# A nanobody against a molybdopterin synthase sulfur carrier subunit

The target is the molybdopterin synthase sulfur carrier subunit from Chloroflexota.

Target sequence: MKVTVKTFAALRDIIGSANVEIDVSSDATVREVLIAVNEIYPKMDKIASQIMIAVNMEYVDLDHAVHQNDEVALIPPVSGGSK

Starting nanobody, with both chains numbered sequentially: QVQLVESGGGPVEAGGSLRLSCAASGRNFDRDIMAWFRQAPGKEREFLSVLNWNNGLESIADSVKGRFTMSRDPAKITVYLQMNGLKPEDTAVYYCAARRRSVYRPLRPPGNYDDWGQGTQVTVSS

Predicted starting complex, target first:
């Protein structure tokens, strides 16, 4: 299935892309999505455990299930502020 | 040149636990994605778990979530599969697999992994 991953603010600058579409299994969680994105963007190696995740505008943990056409936002560590 | 050697399999009673090990050698694994698969008799290889070697971030397939855990020990260049609450349907040959990061390929198809161990048998009796 296809999931859209969006990056914001400082994280977009670090990894150099605003969004990417990935193909994951139908029973995938946010955890698998993060591993897949980290493979595409190796610069995430040191910060992947510190990234906050939102699915369809709601903060979730890494065990949250993902579904077809979900929008997964990667939110940078530290000093997120009002955005 | 890459060698993956699984160990820790064997017979176990239902409800029991096993910890599988996969010792890796033959290259620097800092860029590797590591995975565990299993193959029961008459079935295709089934994805169980995946781990980014460099930071230890892992994911477990839903079919074994809550019972199986993947981890690694960088000092021993070894990945583990901790299996708890074992059931007869967990009987299979368990395989360790690796791929070096290059371009993204889906994480679950066994055909997307370049290096494989020989497998270790797990047999769960009722």

All structures and binding outcomes here are computed predictions, with no affinity measurements behind them.

## CDR2, CDR3 and the target's helices

The L57N/E58A variant is predicted to engage the target far less strongly than its parent, the starting design. In the parent's CDR2, L57 rests against the target's helical L34 and I35, while E58 forms a salt bridge with target R31. The variant cannot be placed reliably on the target. Losing the hydrophobic contact, the charge pair or both may be responsible, and the parent is kept.

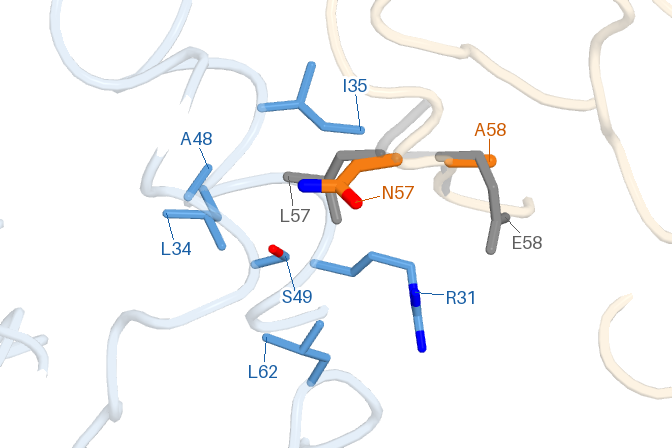
L57N and E58A are laid onto the parent's pose near target R31, L34 and I35, with old side chains gray, new ones orange and target residues blue. Here and below, any dashes link polar atoms that lie close in one sampled model; the text counts only contacts that most of the models share.

Versus the parent, the N52R/S59F/V103P/Y104N variant is probably the stronger binder. In CDR2, R52 trades a hydrogen bond to target N38 for a salt bridge with target D45, which binder R101 relinquishes. F59 offers a larger surface than serine to target R31 and E32. In CDR3, P103 gains contact with target I40, whereas N104 loses the tyrosine's hydrogen bond to the target's D23 backbone and most of its packing. No single replacement can take the credit, and all four pass into the new parent.

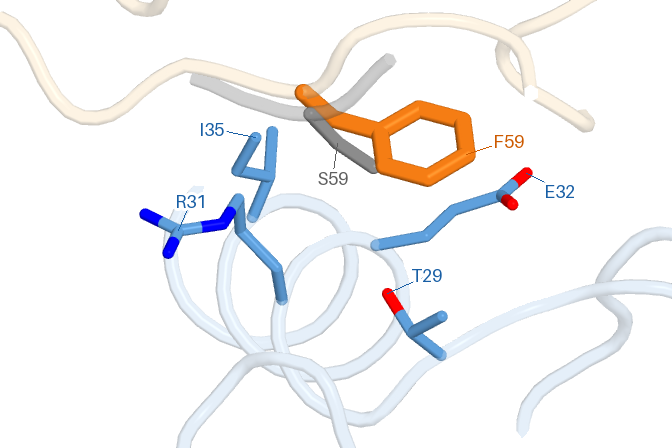
S59F is shown beside target T29, R31, E32 and I35.

For the I33V/R101Y variant, the computed strength of binding persists. V33 in CDR1 meets target E39, which isoleucine only grazes. Y101 in CDR3 lies against target E39 and I40 but lacks the arginine's hydrogen bonds to their backbones. Those bonds may be dispensable, or the new packing may offset them. The parent is unchanged.

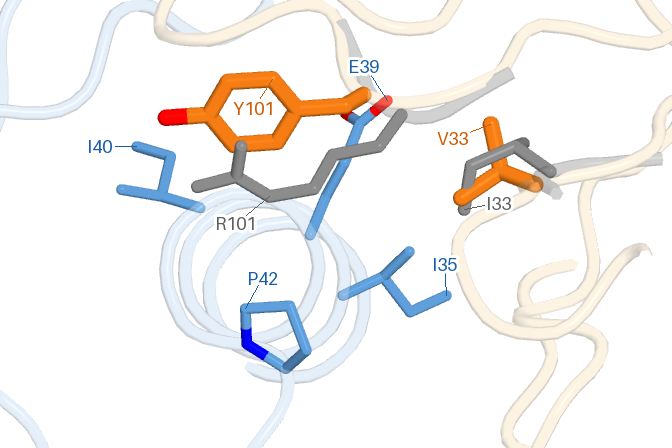
R101Y and I33V are shown with target I35, E39, I40 and P42.

With E58S, the predicted affinity for the target stays about where it was. Serine gives up the salt bridge to target R31 and only brushes that residue and I35. The bridge therefore seems to contribute little, which makes L57N the likelier cause of the loss in L57N/E58A. The parent retains E58.

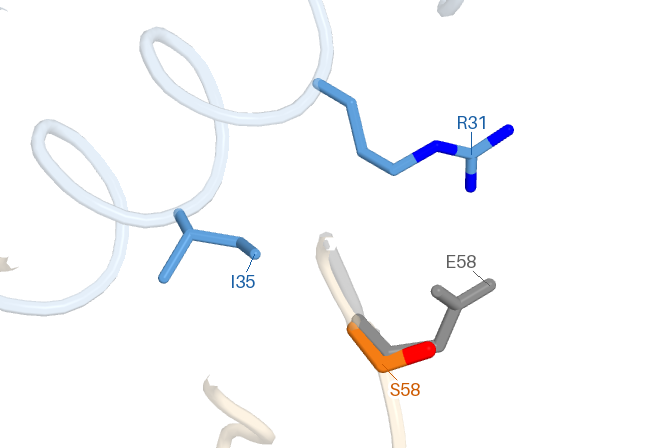
E58S is shown near target R31 and I35.

Engineered into the parent, I33N and E58W roughly preserve modelled binding. N33, like isoleucine, has only marginal contact with target I35 and E39, and W58 scarcely reaches target R31 and I35 despite its bulk. Binder F59 gains contact with target I35, while a framework salt bridge from K65 to target D63 and CDR3's hydrogen bonds to the target's E39 backbone disappear. Neither replacement is adopted.

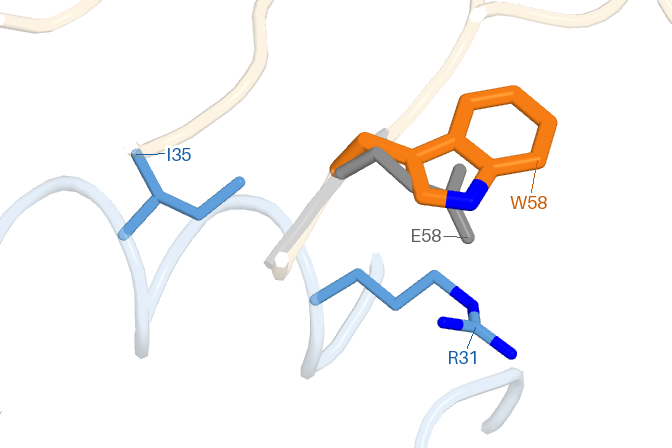
E58W is shown near target R31 and I35.

## The CDR3 face and the CDR1 edge

The L107K variant is predicted to bind far less strongly than the parent. L107 in CDR3 covers target I35 and A36, and with lysine there the model finds no dependable binding mode. Although acidic target residues lie nearby, this patch is nonpolar, and burying a charge against it is probably costly. Leucine stays.

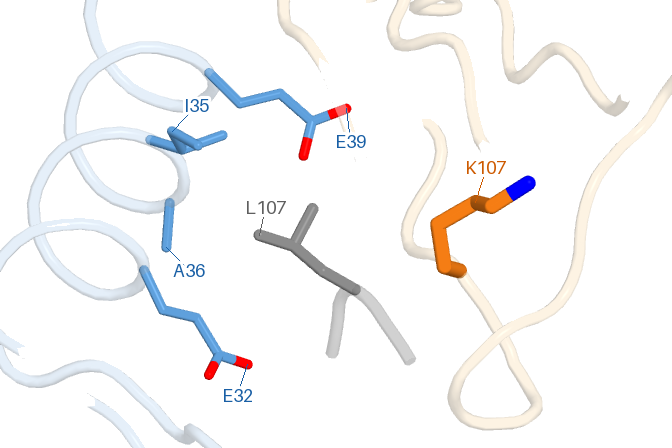
L107K is laid onto the parent's pose beside target E32, I35, A36 and E39.

The R99Y/R108L variant is expected to engage the target much less strongly than the parent. Both CDR3 arginines meet acidic target residues: R99 pairs with E39, while R108 pairs with D27 and E32 and hydrogen bonds to S25. Tyrosine and leucine cannot form these salt bridges, and no credible complex emerges. The two losses cannot be weighed separately, and both arginines remain.

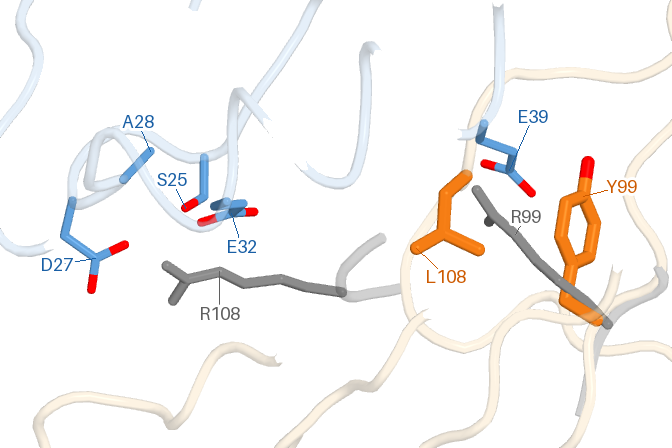
R108L and R99Y are laid onto the parent's pose near target S25, D27, A28, E32 and E39.

Versus the parent, the R52N variant is probably about as good a binder. Restoring asparagine exchanges the salt bridge with target D45 for the original hydrogen bond to target N38. Meanwhile, binder R101 leaves the target's E39 and I40 backbones and pairs with D45 again, which may compensate. R52 is kept.

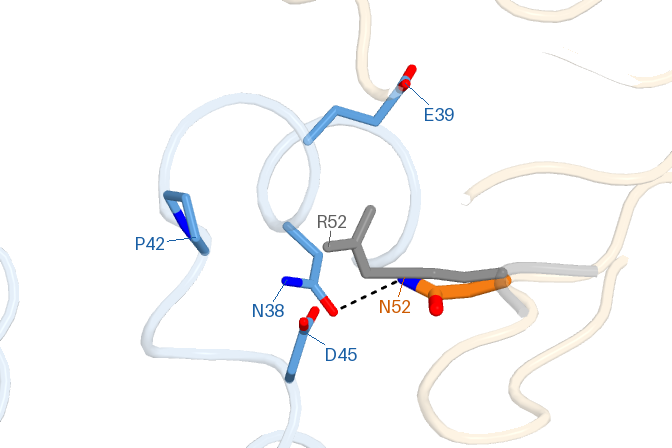
R52N is shown among target N38, E39, P42 and D45.

For the R31N/D32A variant, the predicted strength of binding grows. Both replacements lie in the binder's CDR1. N31 touches target P42 just as the arginine does, and neither D32 nor A32 makes a lasting contact. Binder I33 settles against target E39, but it also does so in variants that bring no gain, so the contacts do not explain the improvement. This variant becomes the parent.

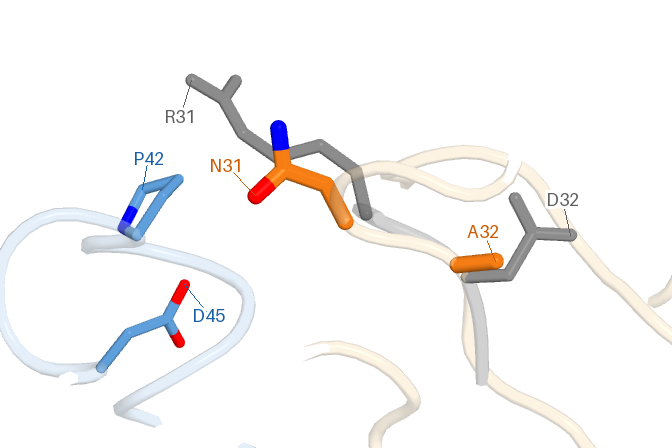
R31N and D32A in the binder are shown near target P42 and D45.

With R99L, S102T, R105K and L107P, the computed affinity falls steeply, and the binder's placement becomes uncertain. These CDR3 replacements remove the salt bridge from R99 to target E39 and the leucine covering target I35 and A36. In the parent, S102 bonds to target E39 through its backbone and R105 hardly reaches it. Changes at 99 and 107 are thus the likelier causes, and proline may also distort the loop. None is carried forward.

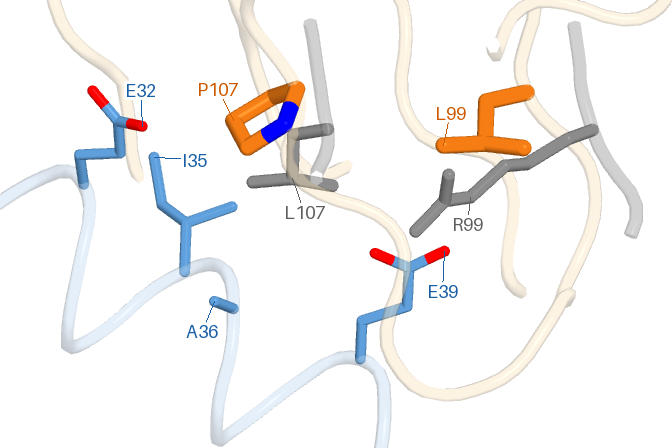
L107P and R99L are shown with target E32, I35, A36 and E39.

## Contacts around the target's strand and adjoining loop

Introduced into the parent, F59W and N104D leave predicted binding about the same. W59 lies against target R31 and E32, as phenylalanine does, so the larger ring finds no new partner. D104 loses the asparagine's faint contacts with target E21 and I40, while binder P103 gains contact with target E39. The parent stands.

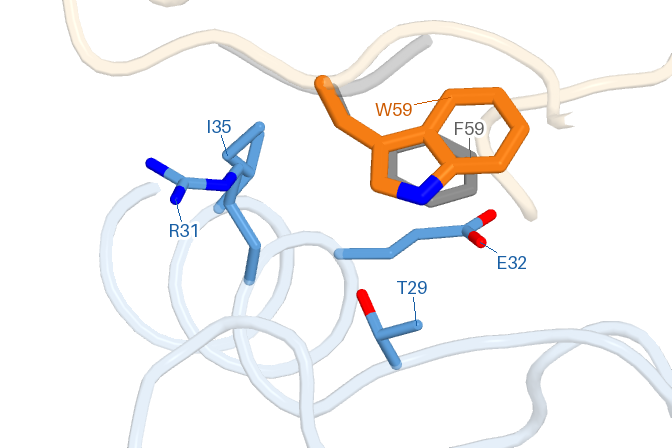
F59W is shown beside target T29, R31, E32 and I35.

The P106H variant binds more strongly than the parent in the model. Proline at this CDR3 position only skims target D23. Histidine lies along target D23, V24 and S25, where a strand runs into a loop, and hydrogen bonds to both the backbone and side chain of S25. Its flat, polar ring appears to suit this edge, outweighing the loss of binder R101's contacts with target P42 and the E39 and I40 backbones. H106 joins the parent.

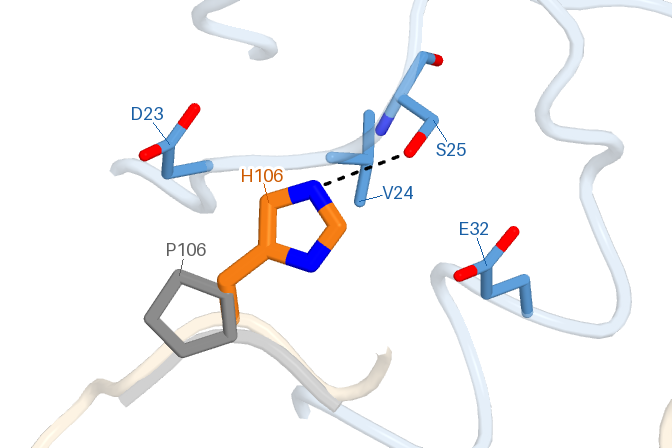
P106H is shown with target D23, V24, S25 and E32.

The S102N/R108V variant is predicted to engage the target far less strongly than the parent, and its position is unresolved. S102 has only slight contact with target E39, whereas R108 links target S25, D27 and E32. Valine is too short and nonpolar to reproduce that network, making it the likelier cause, although N102 may contribute. Both replacements are discarded.

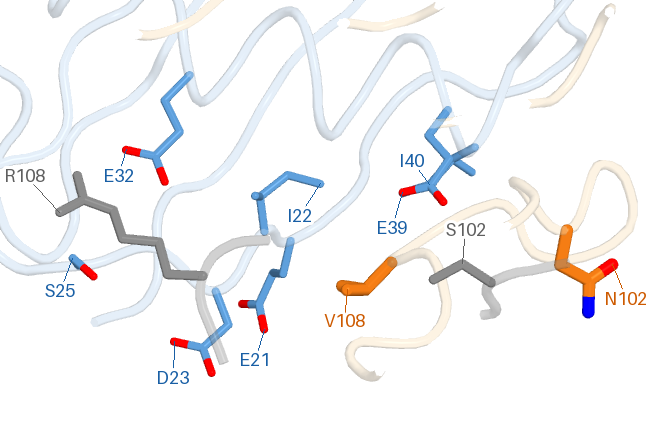
R108V and S102N are laid onto the parent's pose near target E21, D23, S25, E32, E39 and I40.

## CDR2 and the target's charged side chains

Versus the parent, the R52L/L57N/E58Q/R108K variant is probably a much weaker binder. It removes the salt bridges to target D45 and R31 and the leucine against target L34 and I35, and it yields no trustworthy complex. K108 keeps a positive charge but lacks arginine's broad hydrogen-bonding group. With L57N and the other replacements present, whether lysine alone would suffice remains unknown. The parent is retained.

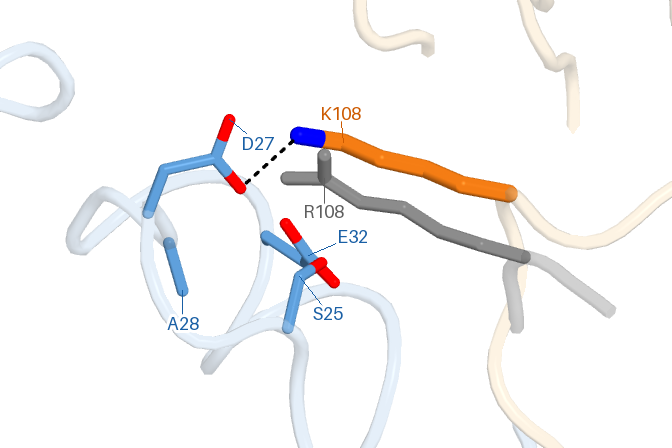
R108K is shown near target S25, D27, A28 and E32.

For the R52N variant of the present parent, the predicted strength of binding shrinks. Asparagine again bonds to target N38 instead of pairing with D45, but this time binder R101 does not take over the salt bridge. Binder N104 also loses contact with target I40 and the E21 backbone. The value of R52 thus seems to depend on the surrounding loops, and it stays.

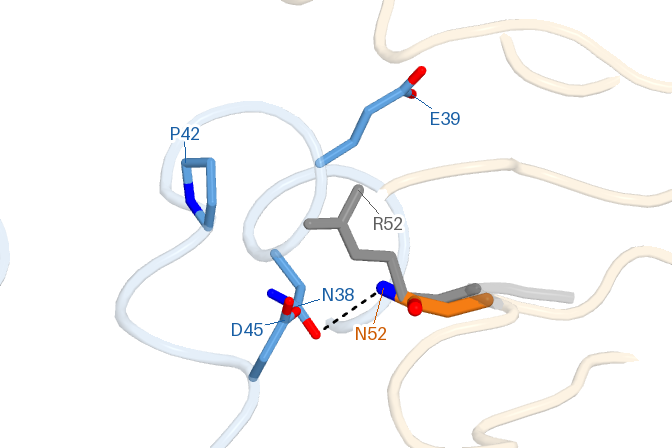
R52N is shown among target N38, E39, P42 and D45.

With E58S in this parent, the expected affinity again stays about where it was. Serine makes only glancing contact with target R31 and I35, reinforcing the inference that the glutamate's salt bridge is dispensable. The parent is unchanged.

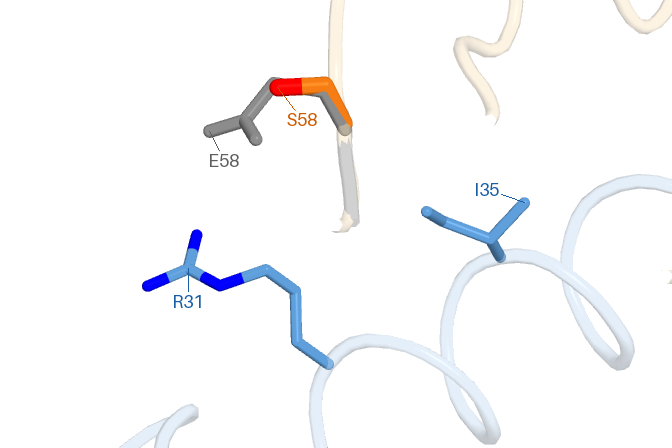
E58S is shown near target R31 and I35.

## The whole interface

The best design carries R31N, D32A, N52R, S59F, V103P, Y104N and P106H. It is predicted to bind far better than the starting nanobody, although confidence in its modelled interface is moderate.

Final sequence: QVQLVESGGGPVEAGGSLRLSCAASGRNFDNAIMAWFRQAPGKEREFLSVLRWNNGLEFIADSVKGRFTMSRDPAKITVYLQMNGLKPEDTAVYYCAARRRSPNRHLRPPGNYDDWGQGTQVTVSS

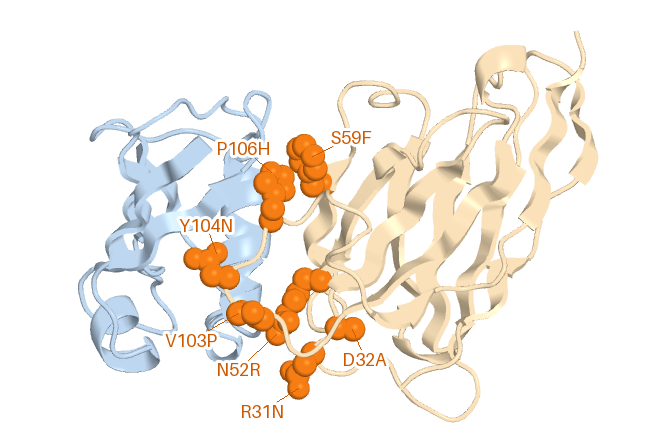
The final complex shows the target in pale blue and the binder in pale orange, with side chains that differ from the start as orange spheres.

The predictions favor a binder that covers the target's nonpolar L34, I35 and A36 with leucines at 57 and 107 and meets the surrounding acids with arginines: R108 for D27 and E32, R99 for E39, and R52 for D45. Support is direct for L107 and depends on context for R52, while L57, R99 and R108 are tested only in combination. Histidine at 106 is favored for packing and hydrogen bonding along target D23 to S25. Position 59 accepts either phenylalanine or tryptophan against target R31 and E32, and binder positions 33, 58 and 101 tolerate the alternatives tried in otherwise similar designs. The changes to avoid are those that put polar or charged side chains on the hydrophobic patch or strip positive charge from positions 99 and 108.